Mutating a nanobody against a Neomicrococcus VOC domain protein

The site on this VOC domain-containing protein from Neomicrococcus mixes greasy and polar chemistry. Phenylalanines and a methionine lie among serine, histidine and acidic side chains, across a helix and a loop. A binder has to cover the nonpolar surface without stranding the polar groups beside it. Every structure and binding effect described here is a computed prediction, not a measurement.

Target sequence: MDRMIFVNLPRRDAAATDAFYAALGFEKNEMFSHENATSWKLSEQILVMSLNEDFYNSFLVNGDKASFGEGTKQMLNAISAESEAEVDQFVANATANGGAIYRPAKADAPGMYSAAIVDPDGHVWEIVYMDMSAWAEGNEAQ

Starting nanobody: EVQLVESGGGLVQAGGSLRLSCVASGITIGDHAMAWYRQPPGNERDWVATINGDSPFYADSVKGRFTVSRDNAKNTLYLQMNSLEPEDTATYYCWDWYSNIWGQGTLVTVSS

A model of the two together, with the target as the first chain:
């Protein structure tokens, strides 16, 4: 069975958050997008759902409320990139469109180049390039 | 088998009212997030309203005129449509967030 994942993120300012994810190149799924929710398609199995705070809260029970990561981060979302240039461009697009650098781009290990940004609502996205041939050779040398 | 069956559509004069029903079978709708969508002739399917638990949400175009509700004893979702305008003409669909199941739709035609 090929499962889907729906990454649900609360938002405070729908217009600002929509502009951010559009600028990152996320494809809007118009049919499931409306005044309270924007559906972003990363792939056929991976969707990001950007939900107005009161709409997000309506799915919660036990008095739970949406979190915007002030002082704590519950989740680190990571997606792959096909090159170091894609990582750098992702960061540039994020910072130009209402996001900020969380961790600057750098090479942390052989064949790995990654960065992290924070969206306008405090949610972290990592973007990771891995050169699998360099990674495999590094592991084999150990 | 999960089914959602809409009814209550028809022809109505502008300014009139209709109540749509969506009867669920094969699931208990309970406090599911349930929604109404509509597809105007020749256009894309648009969101109309959602009810999640007791919390209703509406598209700006219908706010104040439409009311979404449910009767759990009848396993039925409702859409009360008041002050209908010709722009409300569409096939209306019921949708269950949890199962991702759609009904077959019920046609509403609003004449001027």
């Amino acid at each position: 069975m090929d499962r889907m994942i729906f990454v649900n993120l609360p938002r405070r300012d729908a217009a600002a958050t929509d502009a951010f994810y559009a600028a990152l190149g996320f494809e809007k799924n118009e049919m499931f997008s409306h005044e309270n929710a924007t559906s972003w398609k990363l792939s056929e199995q991976i969707l990001v759902m950007s939900l107005n705070e009161d709409f997000y809260n309506s799915f919660l029970v036990n008095g739970d409320k949406a979190s915007f990561g002030e002082g704590t981060k519950q989740m680190l979302n990571a997606i792959s990139a096909e090159s170091e240039a894609e990582v750098d461009q992702f960061v540039a697009n994020a910072t130009a469109n209402g996001g900020a650098i969380y961790r600057p781009a750098k090479a942390d290990a052989p064949g790995m180049y990654s960065a992290a940004i924070v969206d306008p609502d405090g949610h972290v996205w990592e973007i990771v390039y891995m050169d699998m041939s360099a990674w495999a050779e590094g592991n084999e040398a150990q | 088998e999960v089914q959602l069956v809409e009814s209550g559509g028809g022809l109505v004069q502008a300014g009139g009212s209709l109540r749509l029903s969506c009867v669920a079978s094969g699931i208990t709708i309970g406090d599911h997030a349930m929604a109404w969508y509509r597809q105007p002739p020749g256009n894309e399917r648009d969101w109309v309203a959602t009810i999640n638990g007791d919390s209703p949400f509406y598209a700006d175009s219908v706010k104040g005129r439409f009311t979404v509700s449910r009767d759990n004893a009848k396993n039925t979702l409702y859409l009360q449509m008041n002050s209908l305008e010709p722009e409300d003409t569409a096939t209306y669909y019921c949708w269950d967030w949890y199962s991702n199941i759609w009904g077959q739709g019920t046609l509403v035609t609003v004449s001027s």

Numbering is sequential along each chain, not by an antibody scheme. At the start, which is the first lead, binder A33, T50, N52, F57 and W97 face the target helix bearing D54, F55, S58 and F59. Binder R45, W47, D60, W95 and W102 meet the target loop from M31 to E35. All mutations are in the binder.

1. N52T and W97Y. In CDR2, N52 hydrogen-bonds to the side chain and backbone of target S58 and packs against S58 and F59. In CDR3, W97 touches target M49, F55 and F59. This variant is predicted to outperform the starting nanobody and becomes the current lead. T52 keeps the asparagine's contacts, its hydroxyl suiting the serine, while Y97 retains only F59. The contacts do not explain the gain, and neither mutation can be credited alone.

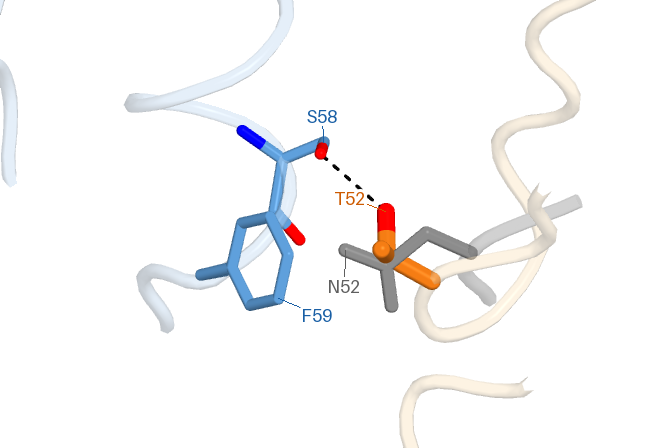
N52T beside target S58 and F59, with the old side chain in gray, the new one in orange and target residues in blue. In every panel, a dashed line is a polar contact in that particular model; some don't hold up in repeat predictions, and the text doesn't count them.

2. G53R. This CDR2 glycine has no steady contact with the target. The model estimates that the mutation boosts binding, and it is carried forward. R53 lies against target V61, just past the helix. No salt bridge appears, so the benefit may come from the arginine's hydrocarbon stem covering the valine.

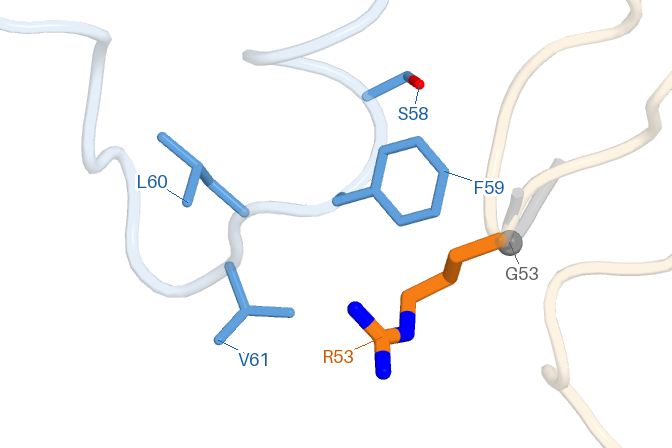
G53R with target S58, F59, L60 and V61.

3. T52R, R53M and F57W. In CDR2, T52 hydrogen-bonds to target S58, R53 touches V61, and F57 rests on D54, F55 and S58. Where these mutations are made, predicted affinity falls steeply, and the lead stands. The model finds no reliable placement for the binder. Larger side chains at 52 and 57 may crowd the helix, but the three effects cannot be separated.

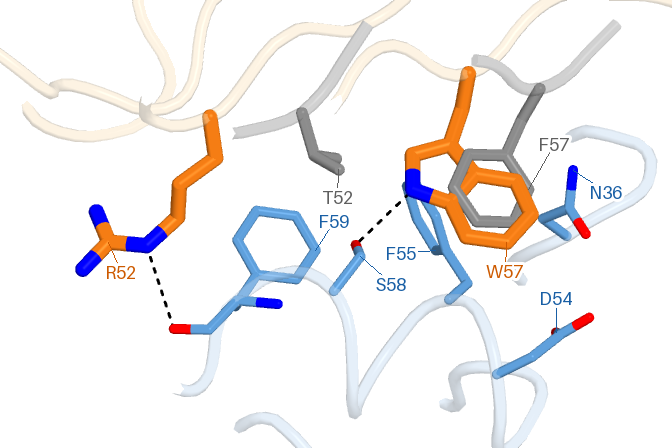
F57W and T52R with target N36, D54, F55, S58 and F59.

4. A33I and T50N. A33 in CDR1 touches target F59, and T50 in CDR2 touches F55. For this variant, computed affinity declines sharply, and neither mutation is kept. The binding geometry is too uncertain to read. Isoleucine may be too bulky beside one ring, or asparagine a poorer partner for the other.

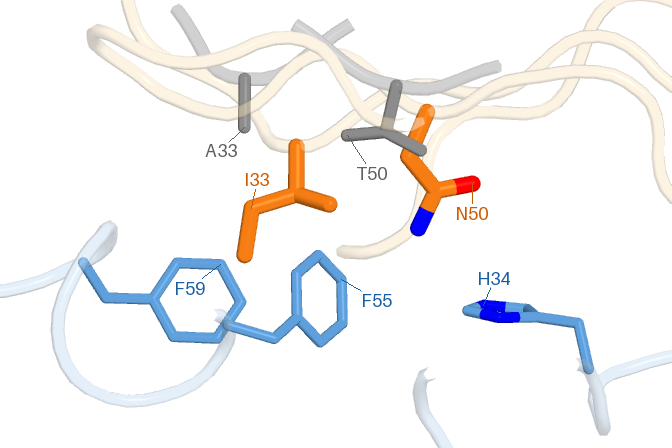
T50N and A33I with target H34, F55 and F59.

5. T52A and A59Y. T52 hydrogen-bonds to target S58, while binder A59 in CDR2 only grazes target E35. With these mutations, the modelled hold on the target loosens greatly, and the lead stays. No trustworthy complex emerges. Alanine lacks a hydroxyl to offer S58, a plausible cost, though the added tyrosine could also interfere.

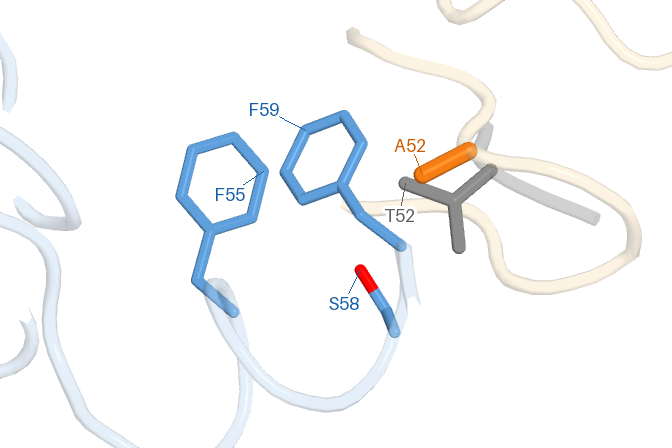
T52A with target F55, S58 and F59.

6. M34L, A59R and N100M. Binder M34 in CDR1 and N100 in CDR3 have no steady target contact, and A59 grazes target E35. The variant is predicted to outperform the current lead and replaces it. L34 stays off the target and R59 still only brushes E35, but M100 reaches target M4 and the strand residue F6. A flexible nonpolar side chain suits that patch and is the likeliest source of the gain, although no variant isolates it.

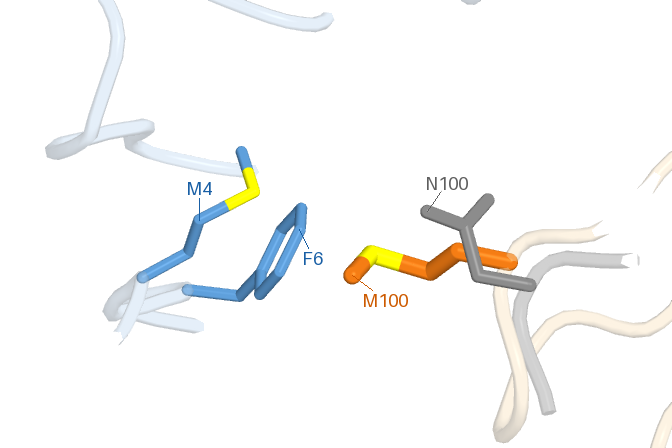
N100M with target M4 and F6.

7. A33V, T52I and Y97V. A33 touches target F59 and T52 hydrogen-bonds to S58, while Y97, in this lead, only skims target H34 and F55. The model estimates much weaker binding, so the set is dropped. V33 still meets F59, and I52 lies against F55, S58 and F59 without hydrogen bonds. V97 has no steady contact, and binder R45 and R53 lose target M31 and V61. Extra nonpolar contact at 52 apparently cannot offset these combined losses.

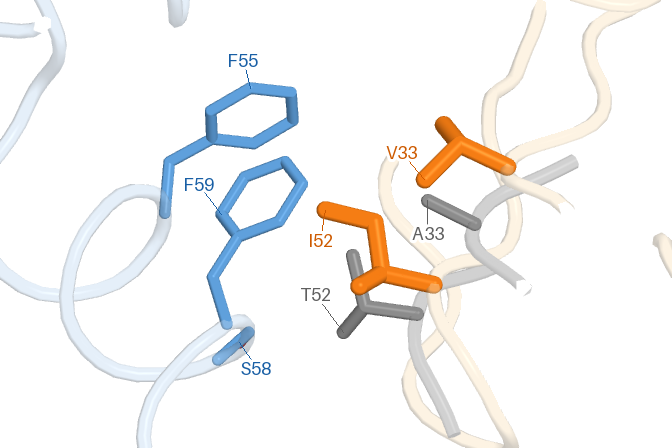
T52I and A33V with target F55, S58 and F59.

8. T50L, S55N and M100F. T50 touches target F55, binder S55 in CDR2 is just within reach of S58, and M100 covers M4 and F6. Where these mutations are made, predicted affinity drops far below that of the lead, which is retained. L50 keeps F55, N55 settles against S58, and F100 holds F6 but not M4. Binder W47 gains target E35 as R45 loses M31, suggesting that the larger side chains shift the binder's seating.

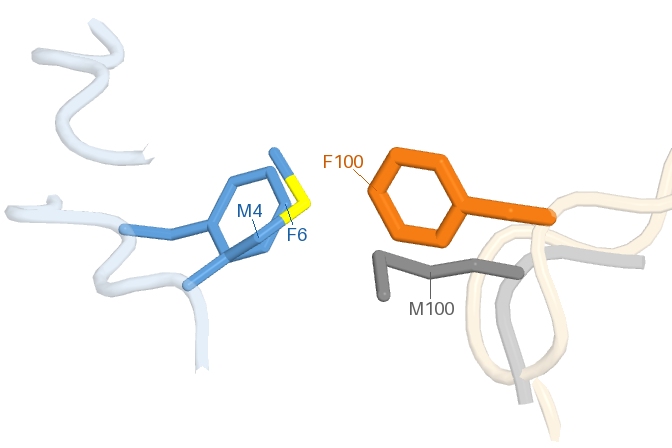
M100F with target M4 and F6.

9. A33Q and P56L. A33 touches target F59, and P56 in CDR2 has no steady partner. For this variant, computed affinity declines, and the lead is unchanged. Q33 still meets F59 and L56 stays clear of the target, but T52 loses its hydrogen bond to the S58 side chain. The longer glutamine may disturb the fit against the helix.

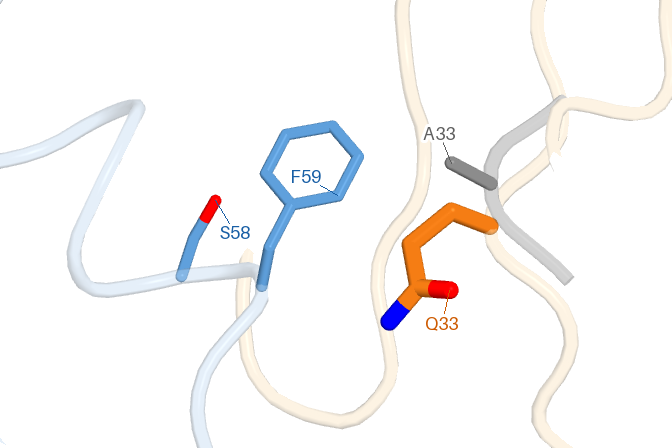
A33Q with target S58 and F59.

10. S55T and F57G. Binder S55 grazes target S58, and F57 spans target D54, F55 and S58. With this pair, the predicted hold loosens greatly, and both are discarded. The model cannot settle on a bound arrangement. Removing the ring that covers the helix is the probable cause, as serine to threonine is a much smaller change.

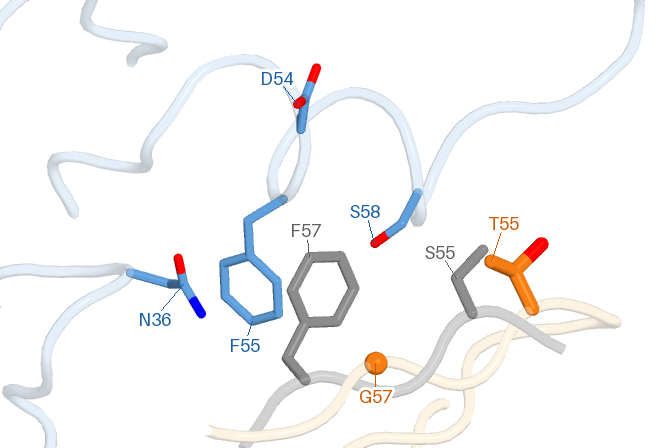
F57G and S55T with target N36, D54, F55 and S58.

11. T52Q and M100V. T52 hydrogen-bonds to target S58, and M100 lies on M4 and F6. This variant is predicted to underperform the current lead by a wide margin and is set aside. Its position on the target is unresolved. Glutamine can hydrogen-bond but may be too long at 52, and valine may be too short to reach F6.

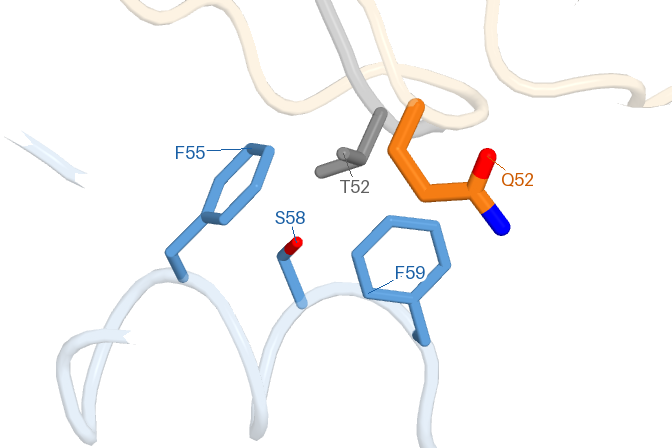
T52Q with target F55, S58 and F59.

12. T50F and M100A. T50 touches target F55, and M100 touches M4 and F6. The model estimates greatly diminished binding, so the lead stands. F50 still meets F55, but A100 reaches nothing and binder R45 loses target M31. The vacated patch and added bulk at 50 could both contribute.

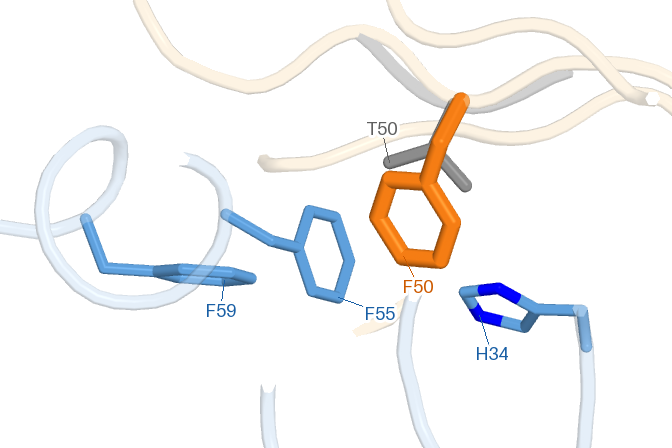
T50F with target H34, F55 and F59.

13. A33Q alone. The alanine's methyl group sits against target F59. Where this mutation is made, predicted affinity falls sharply, and it is not kept. Q33 maintains the F59 contact, yet binder M100 loses both M4 and F6. A long polar side chain here seems to displace the binder, with effects elsewhere in the interface. The loss is milder in variant 9, which also carries P56L.

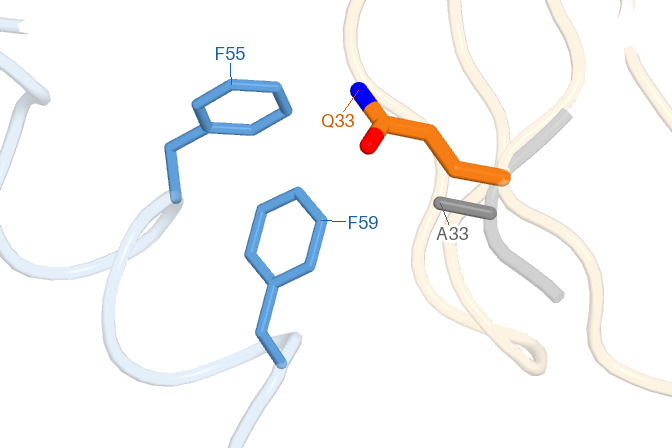
A33Q with target F55 and F59.

14. A33L, T50I and S55E. A33 and T50 touch target F59 and F55 respectively, and binder S55 skims S58. For this variant, computed affinity declines steeply, leaving the lead in place. No dependable binding mode is found. Leucine and isoleucine suit aromatic neighbors chemically, so lack of room is a plausible problem, though the new negative charge may also matter.

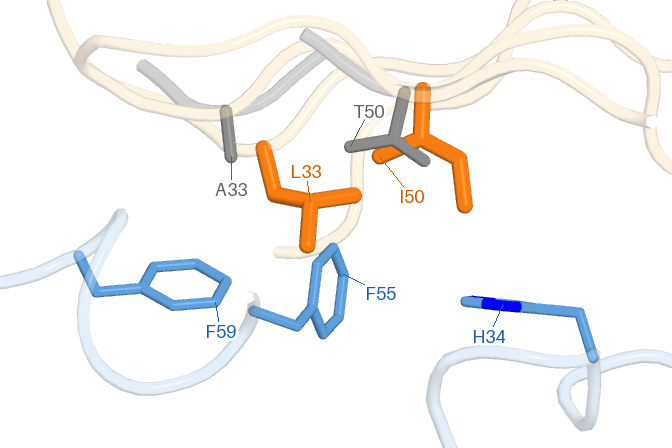
T50I and A33L with target H34, F55 and F59.

15. T28A. This CDR1 threonine makes no steady target contact. With T28A, the modelled hold is essentially unchanged, and the lead keeps its threonine. A28 is also clear of the target, consistent with a position that contributes little to the interface.

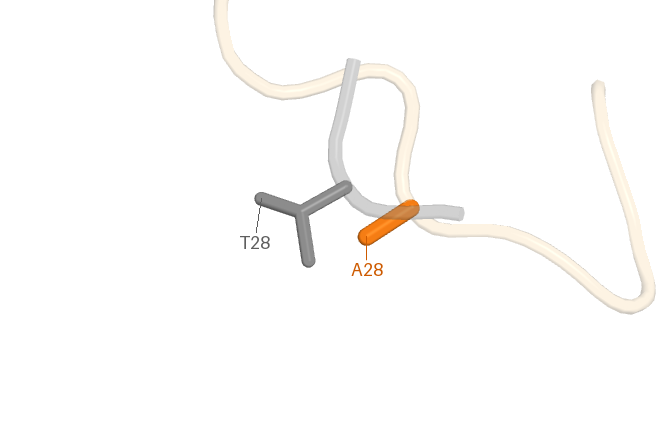
T28A, with no target residue near enough to draw.

16. F57L. The ring of F57 covers target D54, F55 and S58. The leucine variant is predicted to fall far short of the current lead and is dropped. L57 keeps only F55, and binder M100 loses target M4. Nonpolar character alone appears insufficient: the broad, flat ring probably covers the helix in a way that leucine cannot.

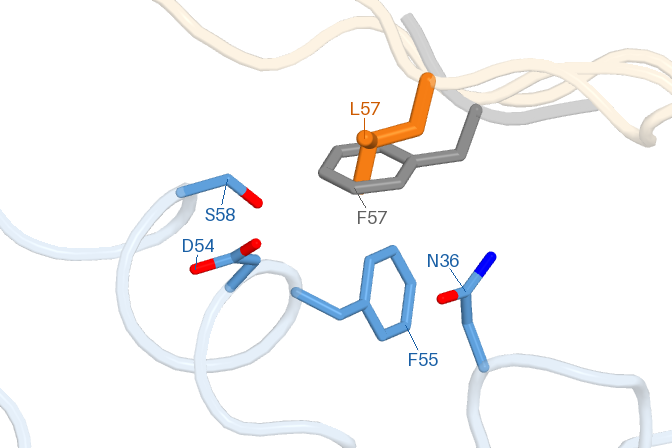
F57L with target N36, D54, F55 and S58.

17. H32S and P56L. Neither binder H32 in CDR1 nor P56 in CDR2 has a steady target contact. The model estimates that the pair boosts binding, and it becomes the current lead. Both new residues remain off the target. Y97 regains target F59, while T52 loses its hydrogen bond to the S58 side chain, R53 loses V61 and M100 loses M4. These contacts do not account for the gain, which may reflect altered loop shape.

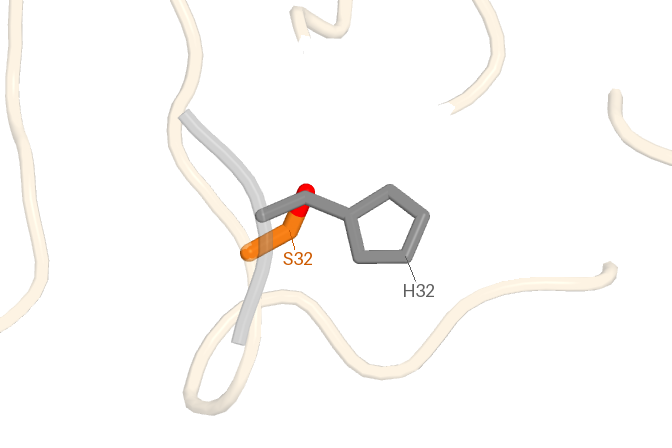
H32S, with no target residue near enough to draw.

18. S55E, Y97N and Y98V. Binder S55 grazes target S58, while in CDR3, Y97 rests on F59 and Y98 brushes it. With these mutations, predicted affinity drops heavily, and the lead stands. E55 lies against S58 and R53 recovers V61, but N97 scarcely reaches F59 and V98 loses it. Stripping two rings from around F59 is a likely cost, and glutamate near target D54 could add repulsion.

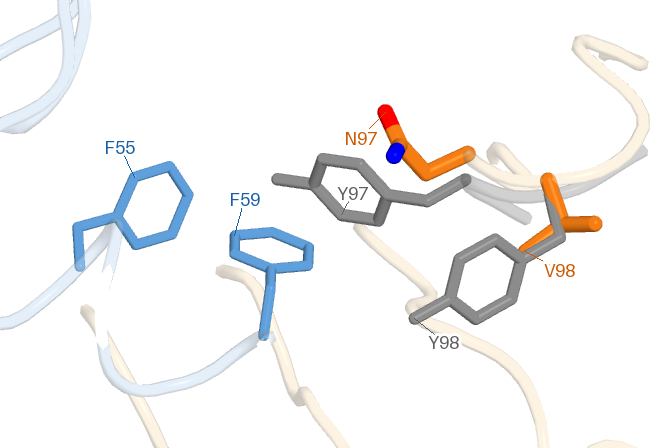
Y97N and Y98V with target F55 and F59.

The best design overall is variant 17, carrying H32S, M34L, N52T, G53R, P56L, A59R, W97Y and N100M. It is predicted to bind far better than the start, with a confidently modelled interface.

Final nanobody: EVQLVESGGGLVQAGGSLRLSCVASGITIGDSALAWYRQPPGNERDWVATITRDSLFYRDSVKGRFTVSRDNAKNTLYLQMNSLEPEDTATYYCWDYYSMIWGQGTLVTVSS

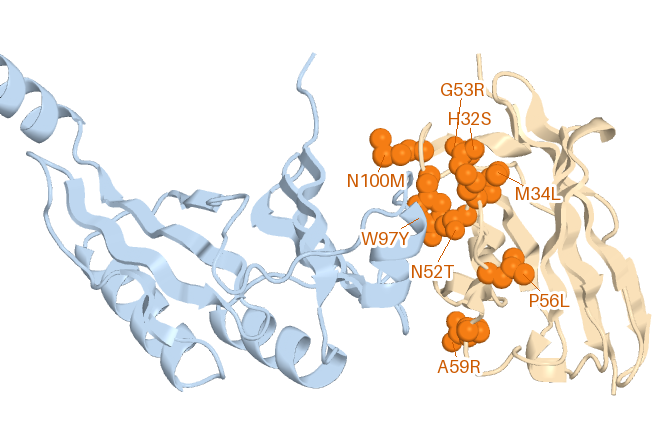
The final complex, with the target in pale blue, the binder in pale orange and side chains that differ from the start as orange spheres.

The predictions favor a close fit to the target helix. Binder F57 spreads an aromatic ring across target D54, F55 and S58, compact A33 and T50 sit against F59 and F55, and aromatic Y97 also meets F59. Position 52 favors a short hydrogen-bonding side chain, here threonine, directed at the S58 backbone. Methionine at 100 adds nonpolar contact with target F6. Arginine at 53 is favored too, though its V61 contact does not persist.

On the target loop, binder R45 meets M31, W47 meets H34, and W95 and W102 meet F32. Binder D60 makes a backbone hydrogen bond to target E35 despite their like charges. These positions are never mutated, so their preferences are untested.

The predictions argue against enlarging 33 or 50, replacing the ring at 57, putting long or nonpolar side chains at 52, removing the ring at 97, and shortening 100. Only A33Q and F57L show such costs in isolation; the rest are inferred from combined mutations.